Q: The target is a GCN5-related N-acetyltransferase from Gammaproteobacteria, and the starting design is a 78-residue minibinder.

Target: MIKKQDNQKTQAEVTMKIELRKAIPADSAFLLELRGQTMGPHIAAMGLPTSKEDYLERVNYRFDDAKIIMVDNHPAGLFKTCFLADKNQWFLVQIQVHPDFQNRRIGYTLVNQLLEQAAHDHADVYLTVFKSNPAQHLYLRLGFKQVGETEHEYEMLWTPKSAL

Starting design: MSRLEEALREFREEYERFMERVRAGEATYADALALFAERQRRLEELAKSGKFSKEEIEEIEEFIYEQMADIMAVLFQQ

Backbone model:
Amino acid sequence: MIKKQDNQKTQAEVTMKIELRKAIPADSAFLLELRGQTMGPHIAAMGLPTSKEDYLERVNYRFDDAKIIMVDNHPAGLFKTCFLADKNQWFLVQIQVHPDFQNRRIGYTLVNQLLEQAAHDHADVYLTVFKSNPAQHLYLRLGFKQVGETEHEYEMLWTPKSAL
Amino acid sequence: MSRLEEALREFREEYERFMERVRAGEATYADALALFAERQRRLEELAKSGKFSKEEIEEIEEFIYEQMADIMAVLFQQ
Repeated sequence: MIKKQDNQKTQAEVTMKIELRKAIPADSAFLLELRGQTMGPHIAAMGLPTSKEDYLERVNYRFDDAKIIMVDNHPAGLFKTCFLADKNQWFLVQIQVHPDFQNRRIGYTLVNQLLEQAAHDHADVYLTVFKSNPAQHLYLRLGFKQVGETEHEYEMLWTPKSAL
Repeated sequence: MSRLEEALREFREEYERFMERVRAGEATYADALALFAERQRRLEELAKSGKFSKEEIEEIEEFIYEQMADIMAVLFQQ
């Protein structure tokens, strides 16, 4: 068994900075390419629309809530969340990581940061996830619970323990 | 070795091979989706086989789903 020292990290963990910046209209080309590289093959396999117009519609959905994931000053993905004040609830809308930056726990790290923020805010976190997406099992491990479903998706909710 | 133990061993070995690819940077989110779809199909076949009790199928399900959560901790997106 190989033991890691507590104060030592892998090269990827030590040299990688994950930062978020607000998306601007100039990012749309990156976001279209990102969607094509990350979700495109899966969307096509499900028989859903794959035109650039369809992708742009999804890129534009809640664009004011979109942030660009930056890794070592390179655009690496999309993180789109919003706070629904009428429900005191965070909504995790989208998270996509460019293939060149996958295998680095970026999505997991950002979701945990959102959960920490929600706990601080005494707020829930809501999301939907395709029933065919194994991410549902990571959400369950993180403490989300299924609270509903549609034909294709589960609705999942995380509630901070201090809200009791 | 029981049928249950053999099934769990097969899923464990498959998981270990997949995670070797993940650690090498050779597996993507798309690969994990394909793995999950195939695992769901195989689970249905095991359930229909008549060779496992309901409790044994549930144990296999939990084993598989924990492995998928481990994989998504690394590769996750939606």

How does the binder sit?

A: Its second helix lays Y29, L33 and F36 against the target around H42 and P134. Its third helix runs past target H137, L138 and R141 toward N103, and its tail, F76 to Q78, reaches target I95 and Y139. These structures and all the binding effects that follow, however plausible, are computed rather than measured.

Q: What does A73E/V74Q do?

A: Computed binding goes up, and this mutant becomes the parent. Binder E73 keeps alanine's contact with target Y108 and adds salt bridges to R105 and R141. Binder Q74 rests against target R105, and its backbone hydrogen bond shifts from R105 to N103. An acid between two arginines probably helps, though neither mutation is tested alone.

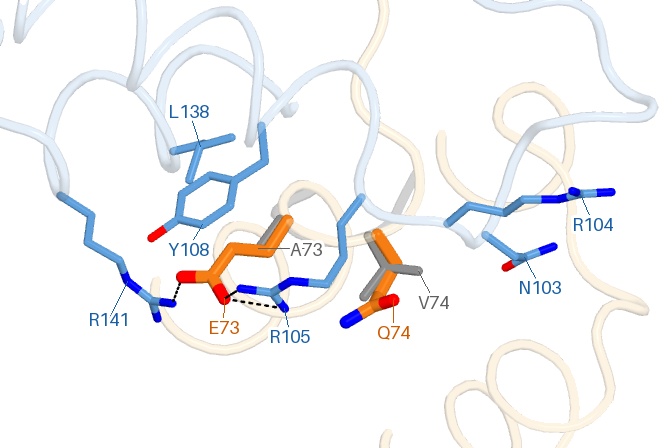
A73E/V74Q near target N103, R105, Y108 and R141, with old side chains gray, new ones orange and target residues blue. Only one of the repeated predictions is pictured each time, with dashes for its possible hydrogen bonds; the description keeps to bonds found in a majority of the models.

Q: What about A27P/E66V/F76Y?

A: Computed binding holds about level, so the parent stays. Binder Y76 keeps the ring's packing and adds a hydrogen bond to target Y139. However, V66 loses the salt bridge to target R141, and P27 the backbone bond to target N103. Gains and losses may cancel.

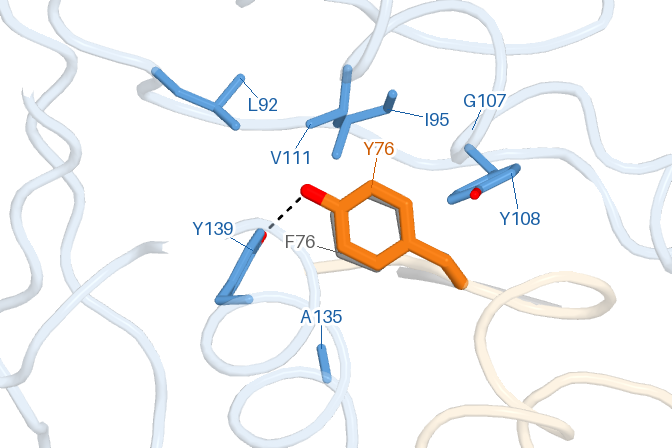
F76Y among target I95, V111, A135 and Y139.

Q: And G25Y/D70Q/E73G?

A: The predicted effect is strongly negative. The mutant has no reliable placement on the target, so its contacts are unknown. Plausibly, removing two acids that pair with target arginines is costly, and glycine may also loosen the helix.

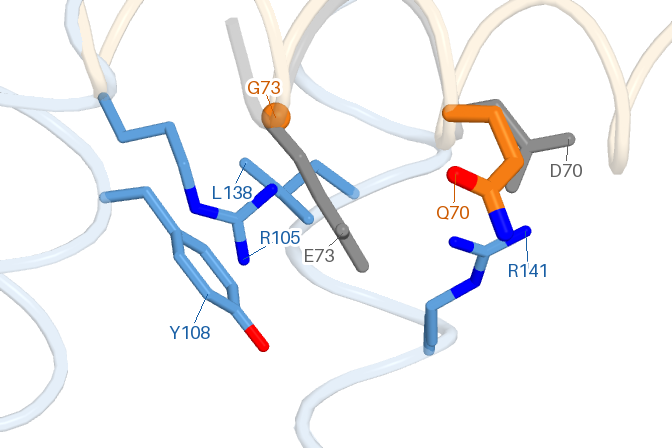
D70Q/E73G overlaid on the parent's pose, beside target R105, Y108 and R141.

Q: How does Y65Q/L75Y fare?

A: Computed binding goes down sharply. Binder Q65 still lies against target H137, and Y75 against target N103, so the local contacts explain little. Elsewhere, binder A27 and Y29 lose hydrogen bonds to target N103, Q102 and N133, which may contribute.

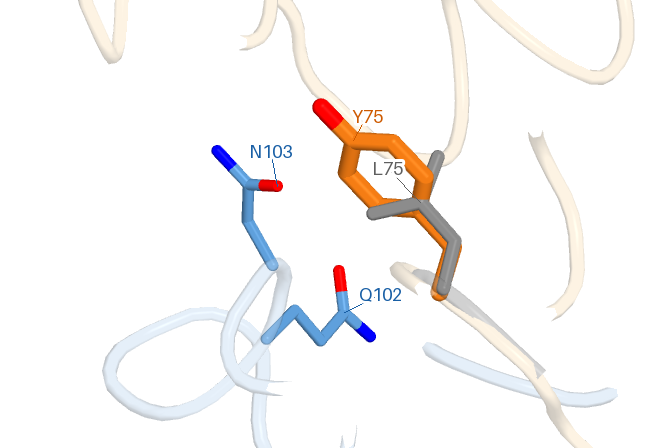
L75Y beside target Q102 and N103.

Q: What happens with F76W/Q77H/Q78W?

A: Computed binding falls a long way. Binder F76 nestles among target I95, V111, L138 and Y139, whereas W76 only grazes V97. H77 shifts toward target Y108, giving up glutamine's hydrogen bonds, and W78 loses those to target T128 and Y139. The bulkier tail seems unable to sit as before.

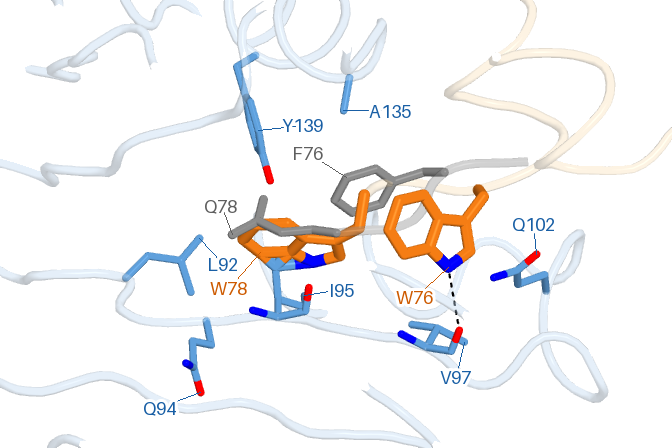
F76W/Q78W near target I95, V97 and Y139, with the parent overlaid on the mutant's pose.

Q: And E66D/A69V?

A: The predicted effect is negative, and large. Binder D66 keeps the salt bridge to target R141 but loses the backbone hydrogen bond. V69 adds target L138 to alanine's contacts with H137 and R141. These small changes hardly explain the drop, though both new residues suit a helix less well.

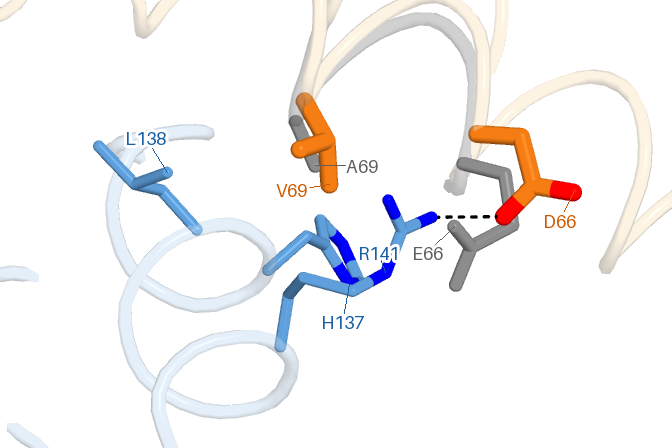
E66D/A69V facing target H137, L138 and R141.

Q: What does F36Y/Y65S/Q78N give?

A: The predicted effect is positive, and all three mutations carry forward. Binder Y36 keeps its ring contacts and gains hydrogen bonds to target Q136 and H137, while the small S65 also bonds to H137. N78 retains glutamine's bonds to target I95, T128 and Y139 and now touches V129. Better polar pairing around H137 may be the reason, but no mutation is isolated.

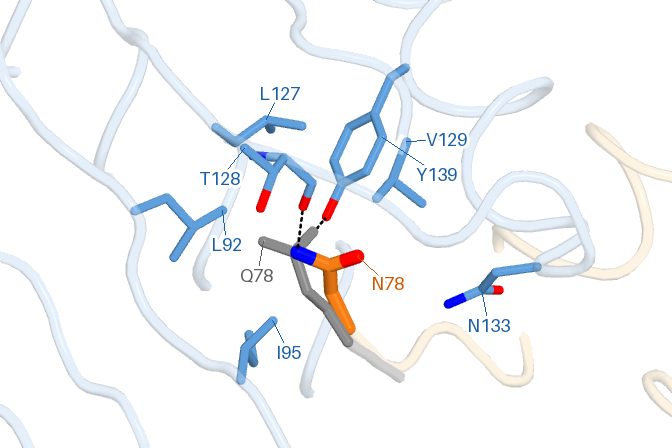
Q78N among target I95, T128, V129 and Y139.

Q: How about L75Y/F76V?

A: Computed binding goes up, making this the parent. Binder Y75 spreads across target Q102 as well as N103. The smaller V76 stays against target G107, L138 and Y139 but leaves I95, V111 and A135. The contacts do not clearly explain the gain. Since L75Y also appears in an earlier losing mutant, the accompanying residues seem to matter.

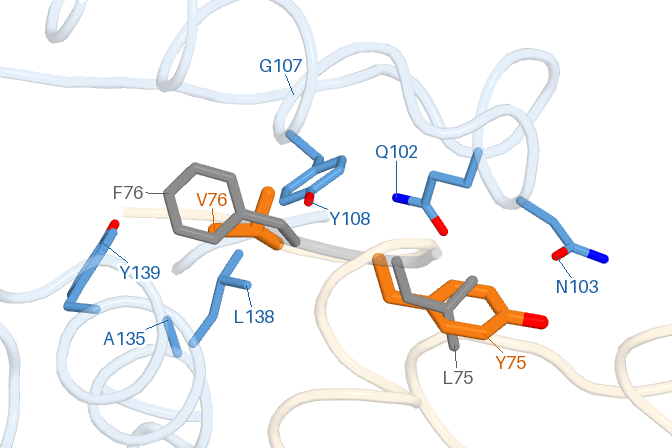
L75Y/F76V near target Q102, N103, G107, L138 and Y139.

Q: What comes of D70P/Q74N/N78F?

A: A steep drop in computed binding. Binder positions 70 and 66 both lose their salt bridges to target R141, and proline probably distorts the helix. N74 no longer reaches target R105. F78 gains packing around target L92 and L127 but forfeits hydrogen bonds to Q96, T128 and Y139.

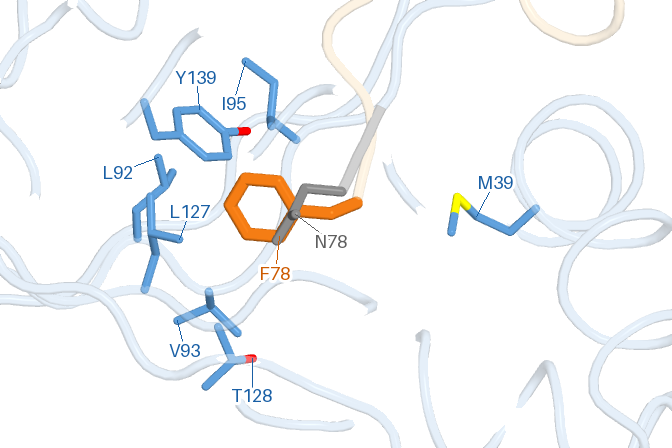
N78F among target L92, I95, L127 and Y139.

Q: And Y75R/Q77L?

A: The predicted effect is heavily negative. Binder R75 replaces ring packing with hydrogen bonds to target Q102 and N103. L77 still touches target T38, but its side chain cannot make glutamine's bond to the V97 backbone. Binder N78 also loses its bond to target T128, suggesting a less secure tail.

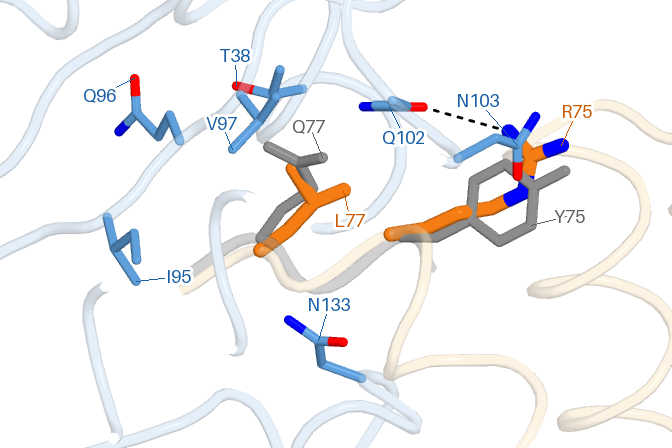
Y75R/Q77L near target T38, V97, Q102 and N103.

Q: What does M68L/Y75W do?

A: Computed binding goes down. Binder W75 covers the same target residues as tyrosine, while L68 keeps target H137 but loses P134. Binder Y36 also loses its hydrogen bond to H137, so a looser fit on that patch may be responsible.

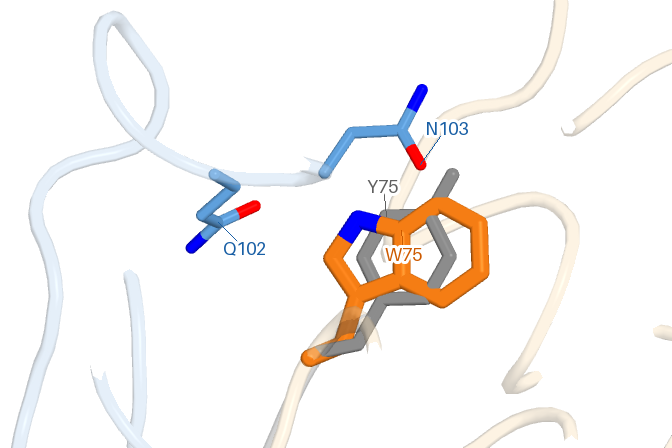
Y75W beside target Q102 and N103.

Q: Does V22M/D70N change anything?

A: The predicted effect is roughly neutral, and the parent stays. Binder position 22 bonds to target N103 through its backbone, which methionine preserves. N70 replaces the salt bridge to target R141 with a hydrogen bond, perhaps enough while binder E66 and E73 still supply charge.

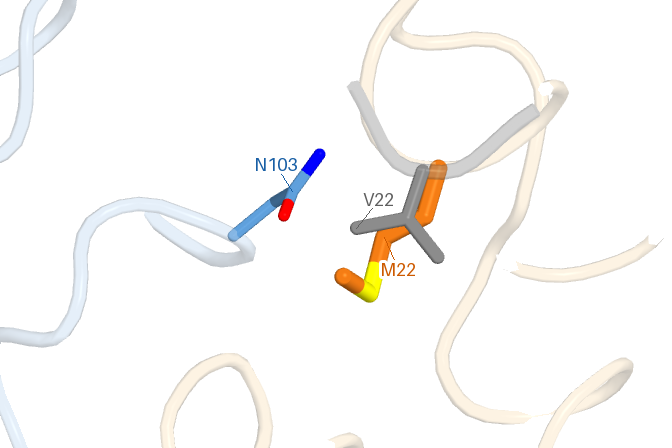
V22M beside target N103.

Q: What about D70E/Q74Y?

A: Computed binding barely moves, so neither mutation is kept. Binder E70 maintains the salt bridge to target R141, and Y74 adds a hydrogen bond to target R105. Binder E66 loses its bonds to R141, possibly offsetting that gain.

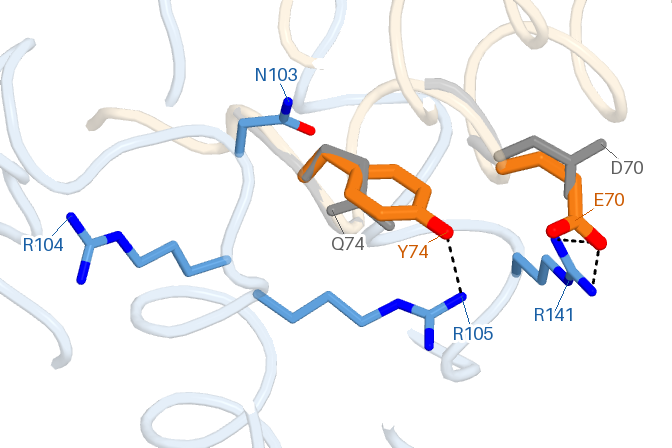
D70E/Q74Y near target N103, R105 and R141.

Q: How does V22N/M72V/N78V turn out?

A: Computed binding goes far down. Binder V72 keeps methionine's partners, target P134, A135 and L138, but N22 loses the backbone bond to target N103. V78 makes none of asparagine's hydrogen bonds and only brushes its surroundings, which plausibly frees the end of the tail.

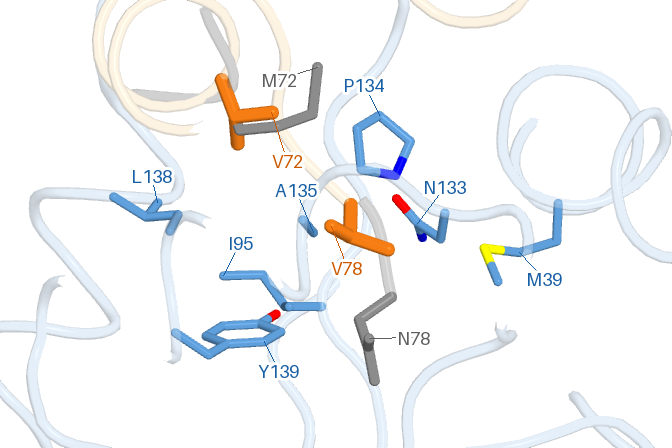
M72V/N78V near target I95, P134, L138 and Y139.

Q: And G25A/L33F?

A: Computed binding is essentially unchanged, and the parent stands. Binder position 25 remains at the fringe of target N103. F33 keeps leucine's contacts with target P41 and H42 but loses P134, while binder Y29 regains bonds to target Q102 and N133, apparently an even trade.

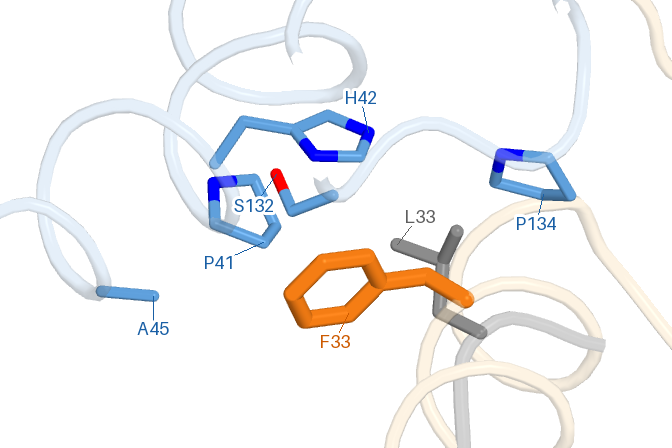
L33F near target P41, H42 and P134.

Q: What does V22A/Y29M/Q74R do?

A: The predicted effect is about neutral, so the parent is retained. Binder A22 keeps the backbone bond to target N103. M29 stays against target T38 but loses tyrosine's hydrogen bond to H42. R74 adds a bond to target N103, though its positive charge near R105 may cancel the benefit.

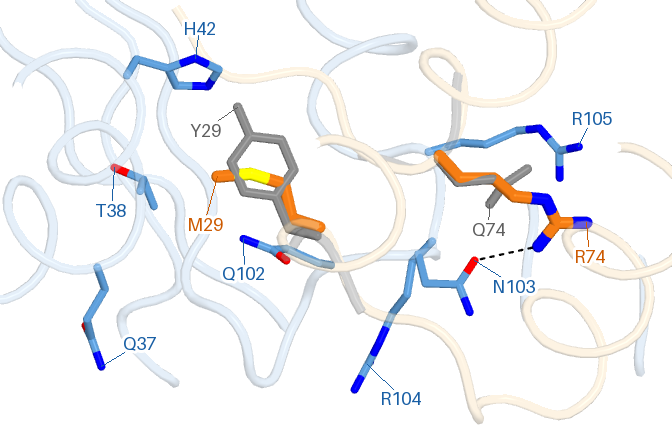
Y29M/Q74R near target T38, H42, N103 and R105.

Q: Which design comes out best overall?

A: The one carrying F36Y/Y65S/A73E/V74Q/L75Y/F76V/Q78N. Its computed binding is far above the starting design's, and its interface is predicted with confidence.

Final design: MSRLEEALREFREEYERFMERVRAGEATYADALALYAERQRRLEELAKSGKFSKEEIEEIEEFISEQMADIMEQYVQN

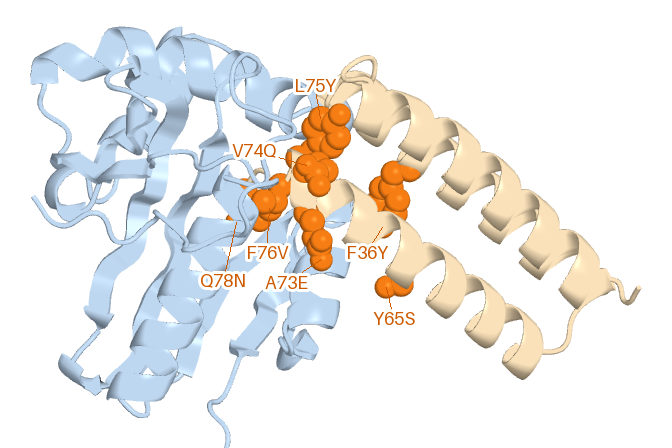
The final complex, with the target pale blue, the binder pale orange and side chains that differ from the start as orange spheres.

Q: What does this target want from a binder?

A: The predictions favor acids facing target R105 and R141: glutamate at binder position 73, supported by positions 66 and 70, either of which loses its charge in a mutant that holds level. Around target P134 and H137, they favor hydrogen-bonding Y36 and S65 beside nonpolar M68, A69 and M72. Along target Q102 to G107, they favor Q74 and the pairing of aromatic Y75 with compact V76, although position 74 also accepts tyrosine or arginine. The tail does best with the amides Q77 and N78, which bond to the target's strand backbones and Y139.

The predictions disfavor proline or glycine in the third helix, E66D/A69V, a tail crowded with large rings, and nonpolar replacements at binder positions 77 and 78. Because every mutant combines mutations, each single-position preference remains an inference.